Mutating a minibinder against a DUF4143 domain-containing protein

The binder covers a tyrosine-rich surface of a DUF4143 domain-containing protein from Bacillaceae, where helices and nearby loops present hydrophobic patches bordered by lysine and arginine. Two binder helices and their adjoining loops lie across it. All structures and binding effects here are computed estimates, untested by experiment.

Target sequence: MNRGYAGFYKGHYLRSSYEYAYAKYLDFYSIQWTYEEKVFDLGYKLYKPDFFFYDKDNKLEKIVEIKSRNKEAKDNARKSLNTIEEKYNIKCELISYEELLKIYNELPFSCYGLQKVLQNKKC

Starting binder sequence: DEEEEEEEEDIEEMPEEFKENGDDRGIFIMVMGILDDLEDLSPKEKIAFLQEILDDTDSKRMKRFIRALIKKIKAEQ

Predicted complex (target, then binder):
Amino acid sequence: MNRGYAGFYKGHYLRSSYEYAYAKYLDFYSIQWTYEEKVFDLGYKLYKPDFFFYDKDNKLEKIVEIKSRNKEAKDNARKSLNTIEEKYNIKCELISYEELLKIYNELPFSCYGLQKVLQNKKC
Amino acid sequence: DEEEEEEEEDIEEMPEEFKENGDDRGIFIMVMGILDDLEDLSPKEKIAFLQEILDDTDSKRMKRFIRALIKKIKAEQ
Repeated sequence: MNRGYAGFYKGHYLRSSYEYAYAKYLDFYSIQWTYEEKVFDLGYKLYKPDFFFYDKDNKLEKIVEIKSRNKEAKDNARKSLNTIEEKYNIKCELISYEELLKIYNELPFSCYGLQKVLQNKKC
Repeated sequence: DEEEEEEEEDIEEMPEEFKENGDDRGIFIMVMGILDDLEDLSPKEKIAFLQEILDDTDSKRMKRFIRALIKKIKAEQ
């Protein structure tokens, strides 16, 4: 029923086109990330966020959840992330389809395909 | 360097009509980045990726562009 993409990227099984796109963006900027490595007990459910970021002291600094345009899914994710922030004092972000487009719109594009930018070969 | 009137469908270059719309520009950059990294995806996975974006974009121009990409991938199978 769902036509969502799911597939591997650098050893992680990503669950949507937008998660894949976000991972590519992080790699473009050499930002270290891990994927779905922790499950949080929110009381009313168990919740496994998408992306995890650690500071230089190897402490969990930020969590990012990726959602498409579906408003109900976004609202549910925001509620889950707010609960994590309150219980564990970890910064949480929801990145939706619209925000992901803005992120990509700011990438340097100039003279080659974006995938080739990491290798810097065709300019 | 070609000087002909033919349609310039240079996948490596952004069409001018997408430069004027921030959403279209963002989608183009995202899609082209993923297409360059298609070695990790089968044709069916590439089509599924593109279909998800096609379903979400409101832009008629971008829908047409993405549909053309999907047809090209199907033709290469």

Mutations are always in the binder. Each mutant is compared with the parent sequence, the best design up to that point.

Problem: In the second helix, E52 packs against target G4, S16, S17 and Y18 and hydrogen-bonds to Y5 and S17. What does E52Q do?

Solution: It is predicted to be beneficial and joins the parent sequence. Q52 keeps the S17 hydrogen bonds but loses Y5 and S16. A neutral amide may be cheaper to bury here than a carboxylate.

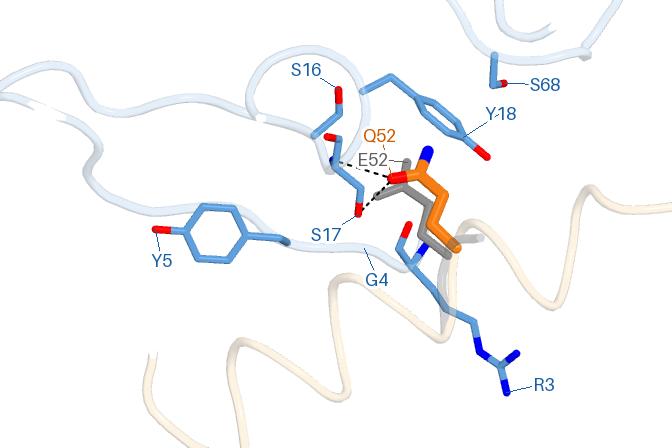
E52Q near target G4, S17 and Y18, with the old side chain gray, the new one orange and target residues blue. Throughout, dashed lines are the polar contacts of just the one model drawn; the text goes by what most predictions agree on, which may be fewer bonds.

Problem: In the first helix, G22 grazes target N105, and I29 packs against target Y104 and F109. How do G22S and I29V fare together?

Solution: The pair is predicted to be neutral and is not kept. The pose shifts, but both positions retain their partners, suggesting that valine suffices on this aromatic patch.

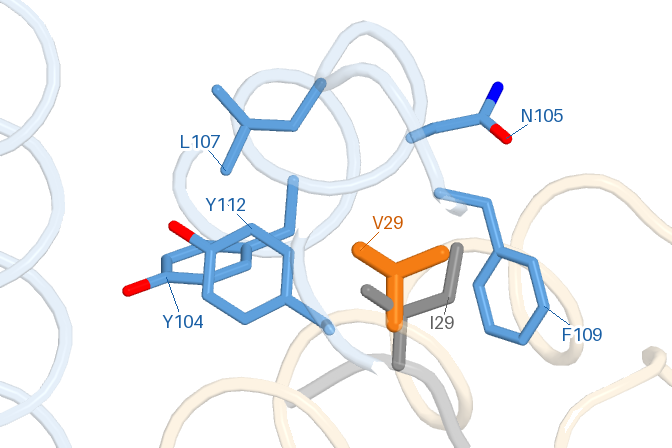
I29V near target Y104, L107 and F109.

Problem: L35 has no steady target contact, A48 brushes target G4, Y5 and S17, and I53 rests on target Y18. What follows from L35A, A48N and I53V?

Solution: This mutant is predicted to be beneficial and becomes the parent sequence. N48 packs against target G4 and bonds to it backbone to backbone, V53 only skims Y18 and Y97, and A35 stays out of contact. Binder M30 gains target Y18, and binder D40 gains Y9 and a K24 salt bridge, although Q52 loses its bond to the S17 backbone. No single mutation can be credited.

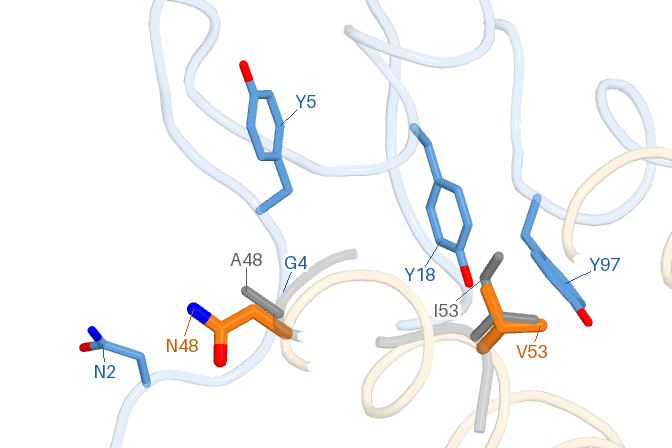
A48N and I53V near target G4, Y5, Y18 and Y97.

Problem: In the first helix, G26 lightly touches target L101, Y104 and N105, while F28 and G33 lack steady contacts. What about G26E, F28V and G33R?

Solution: The combination is predicted to be strongly deleterious and is discarded. No reliable binding pose emerges. Long charged side chains may not fit where the glycines sit, but the effects cannot be separated.

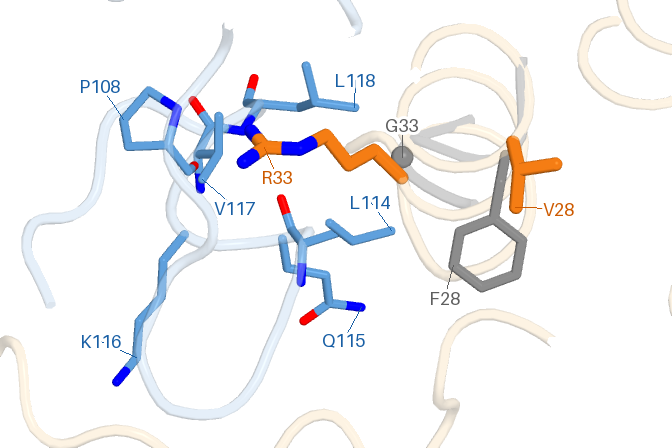
G33R and F28V, overlaid on the parent pose, near target P108 and L114 to L118.

Problem: Loop residue E8 has no steady target contact, I27 lies against target L101, and loop residue L41 against target Y5 and Y20. What do E8Q, I27R and L41R do?

Solution: Predicted to be strongly deleterious, the set is dropped. The complex cannot be modeled with confidence. Placing charges at hydrophobic contacts is a plausible cause, though neither arginine is tested alone.

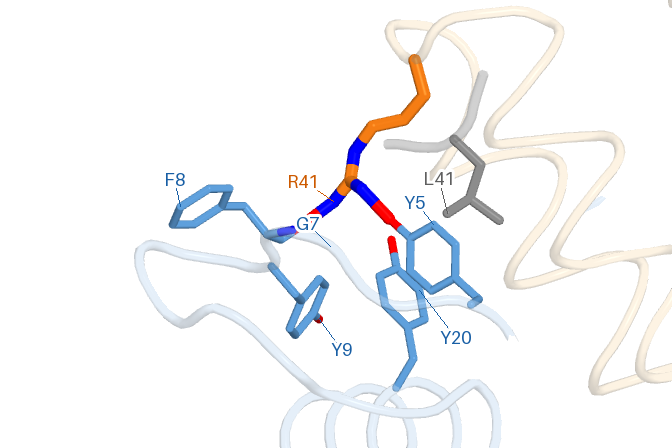
L41R near target Y5, G7, Y9 and Y20.

Problem: M30, in the first helix, nestles among target Y18, A21, L100 and Y104. What is the effect of M30I?

Solution: The mutation is predicted to be strongly deleterious, so methionine stays. No dependable pose is found. Isoleucine is also hydrophobic, but it is shorter and branches near the backbone, which may suit this pocket poorly.

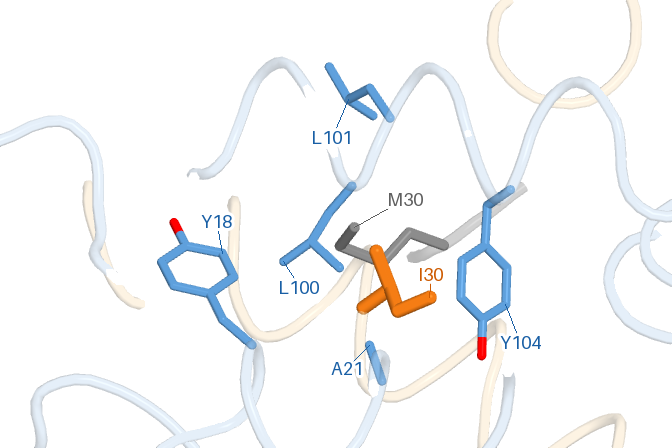
M30I near target Y18, A21, L100 and Y104.

Problem: Loop residue D37 makes only glancing contact with target Y20 and K24. What does D37E do?

Solution: It is predicted to be beneficial and is carried forward. E37 has no steady contact itself, but the pose shifts. Binder D40 releases target Y9 and K24, while binder E39 packs against and hydrogen-bonds to Y20 and forms a salt bridge with K24. The gain therefore seems indirect.

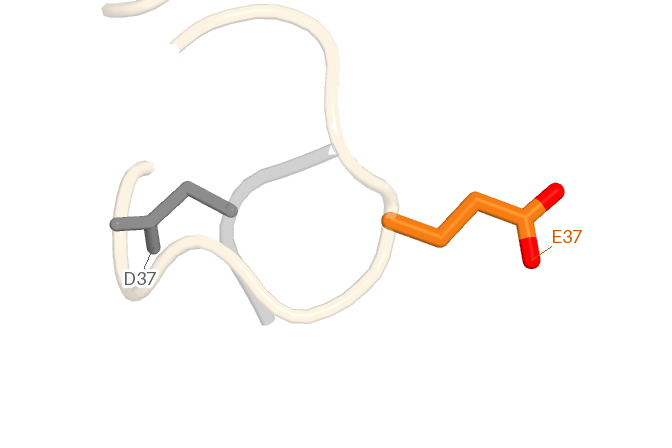
D37E, with the old binder overlaid on the new pose and no target residue close enough to draw.

Problem: M30 still contacts target Y18, A21, L100 and Y104. How does M30L compare?

Solution: Leucine is predicted to be deleterious and is not adopted. L30 retains only target Y104, suggesting that a branched chain cannot follow methionine's path into the pocket.

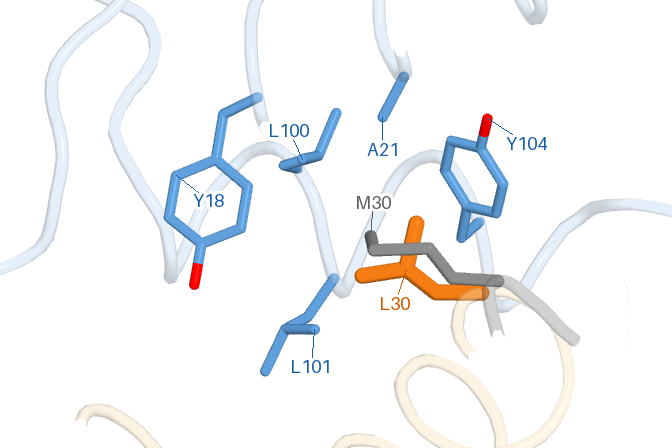
M30L near target Y18, A21, L100 and Y104.

Problem: D36, at the end of the first helix, brushes target G113 and K116. What happens with D36E?

Solution: The change is predicted to be strongly deleterious, and aspartate remains. E36 finds no steady partner and the pose moves. Binder E37 picks up target K24, but E39 loses both Y20 and K24. The longer side chain may disturb how the adjoining loop sits.

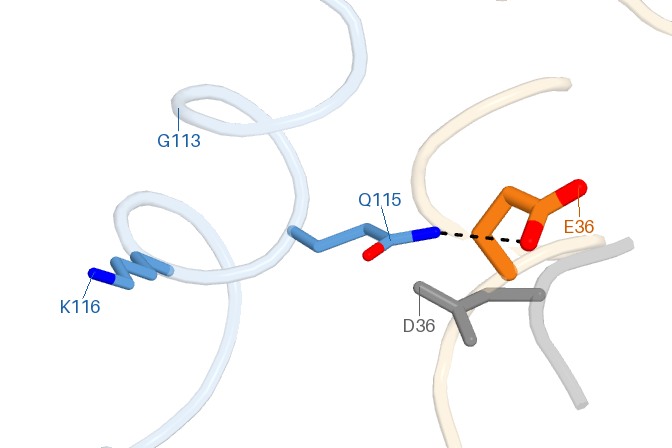
D36E near target G113, Q115 and K116.

Problem: With D37E in the parent sequence, M30 has the same target partners, Y18, A21, L100 and Y104. What does M30I do in this background?

Solution: Again it is predicted to be strongly deleterious and is set aside. There is no reliable pose, consistent with a shape mismatch that the loop change does not relieve.

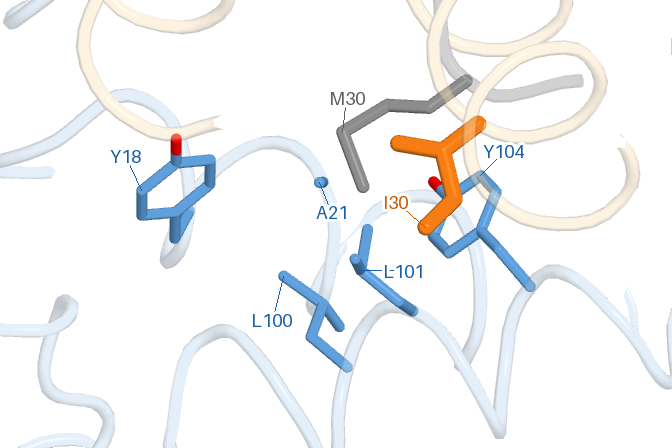
M30I, overlaid on the parent pose, near target Y18, A21, L100 and Y104.

Problem: Q52 packs against target G4 and Y18 and hydrogen-bonds to S17. What does Q52Y do?

Solution: Tyrosine is predicted to be strongly deleterious, leaving glutamine in place. The mutant cannot be docked confidently. A rigid ring is probably too bulky for a site that accommodates glutamate or glutamine.

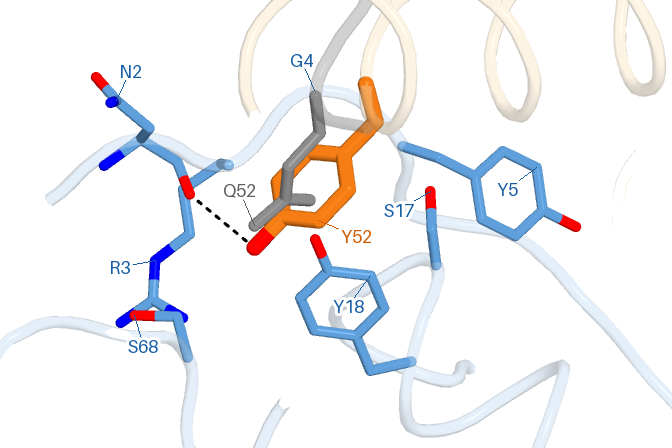
Q52Y near target G4, Y5, S17 and Y18.

Problem: M30 sits between target Y18, A21, L100 and Y104. How does M30F fare?

Solution: This mutant is predicted to be strongly deleterious and is not retained. It yields no trustworthy pose. Together with isoleucine and leucine, it suggests that the pocket needs a slender, flexible chain as well as hydrophobicity.

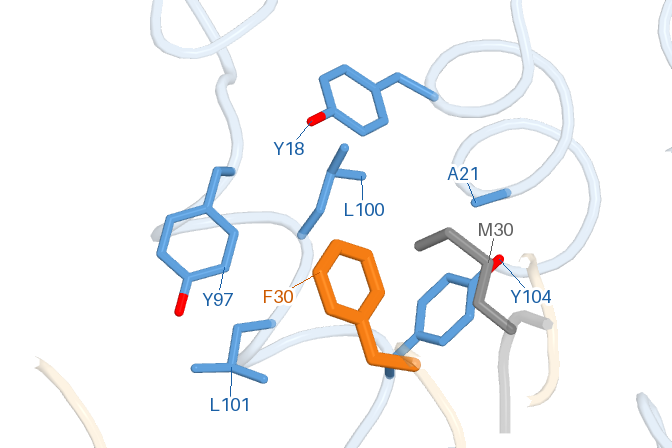
M30F near target Y18, A21, Y97, L100 and Y104.

Problem: E4, in the binder's acidic N-terminal stretch, has no steady target contact. What is the effect of E4D?

Solution: It is predicted to be neutral, and the parent sequence stands. D4 keeps the charge and also lacks contacts. Binder L38 newly touches target Q119, without evident benefit.

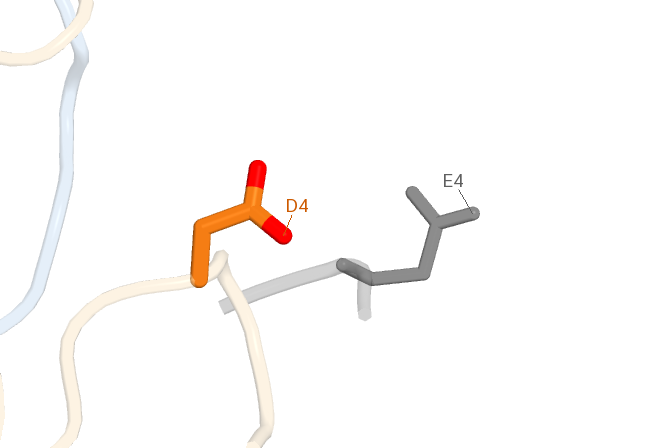
E4D, with the old binder overlaid on the new pose and no target residue close enough to draw.

Problem: D36 lies at the fringe of target G113 and K116. What follows from D36Y?

Solution: The mutation is predicted to be strongly deleterious and is rejected. Y36 packs against target V117 and L118, and binder Q52 regains its bond to the S17 backbone, but the shifted pose separates binder E39 from Y20 and K24. As with D36E, a larger residue seems to unsettle the loop.

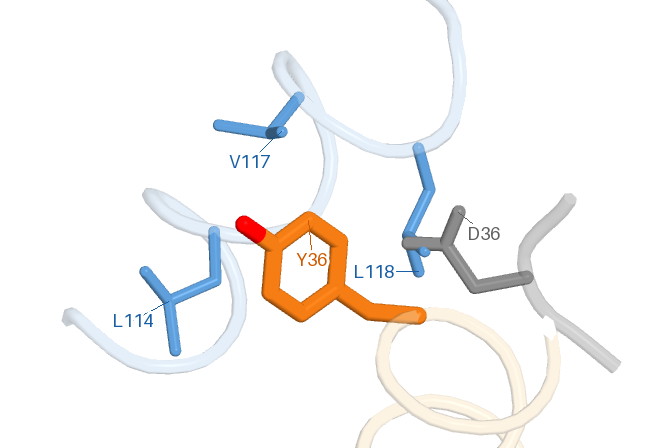
D36Y near target L114, V117 and L118, with the old binder overlaid on the new pose.

Problem: D56, in the second helix, packs against target Y18, R69 and Y97, hydrogen-bonding to Y18 and, through a backbone bond, to R69. What does D56Y do?

Solution: It is predicted to be strongly deleterious, so D56 is kept. No convincing pose results. The ring probably crowds the site, and it removes a negative charge beside target R69.

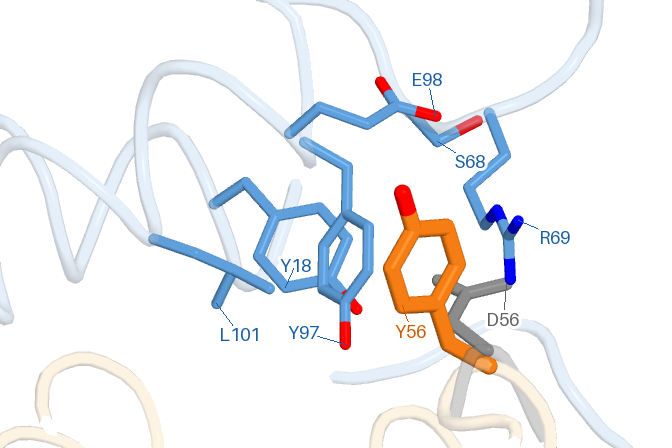
D56Y, overlaid on the parent pose, near target Y18, R69 and Y97.

Problem: Loop residue E39 hydrogen-bonds to target Y20 and forms a salt bridge with K24, while F49, in the second helix, packs against target Y5, S17, Y20 and A21. What do E39D and F49M do?

Solution: The pair is predicted to be beneficial and enters the parent sequence. The pose shifts and D39 loses steady contact. M49 trades target A21 for G7 and adds a backbone hydrogen bond with S17. Binder L41 and E45 also reach G7, and Q52 reaches Y5. Binder L41 leaves Y5, F28 leaves F109, and R25 loses a hydrogen bond to N105. Flexible methionine may allow closer seating, but neither mutation is tested alone.

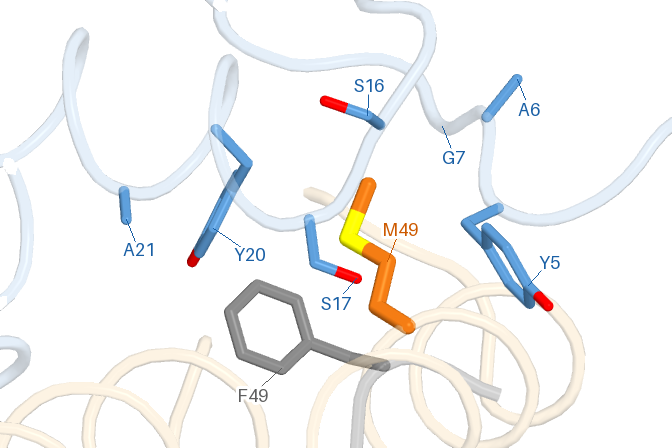
F49M near target Y5, G7, S17 and Y20.

The best design overall carries L35A, D37E, E39D, A48N, F49M, E52Q and I53V. It is predicted to bind far better than the start, with a confidently modeled interface.

Final binder sequence: DEEEEEEEEDIEEMPEEFKENGDDRGIFIMVMGIADELDDLSPKEKINMLQQVLDDTDSKRMKRFIRALIKKIKAEQ

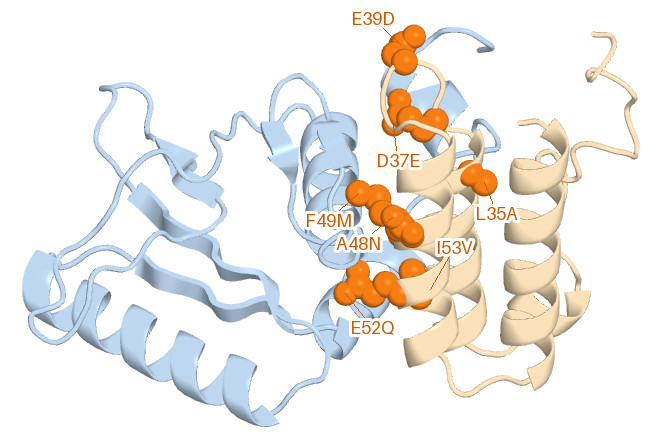
The final complex, with the target pale blue, the binder pale orange and the changed side chains as orange spheres.

For this target, the predictions favor methionine at binder position 30, among target Y18, A21, L100 and Y104. They favor glutamine at 52, bonding to target S17, and aspartate at 56, beside target Y18 and R69. Hydrophobic residues at binder positions 27, 29, 41 and 49 cover target L101, F109, Y20 and Y5, although mutations there come only in combinations. An acidic loop suits target K24, which pairs with binder E37 in the final model. The predictions argue against branched or aromatic residues at binder position 30, tyrosine at 52 or 56, and enlarging D36. Less certainly, they also disfavor charges in place of binder G26, I27, G33 or L41.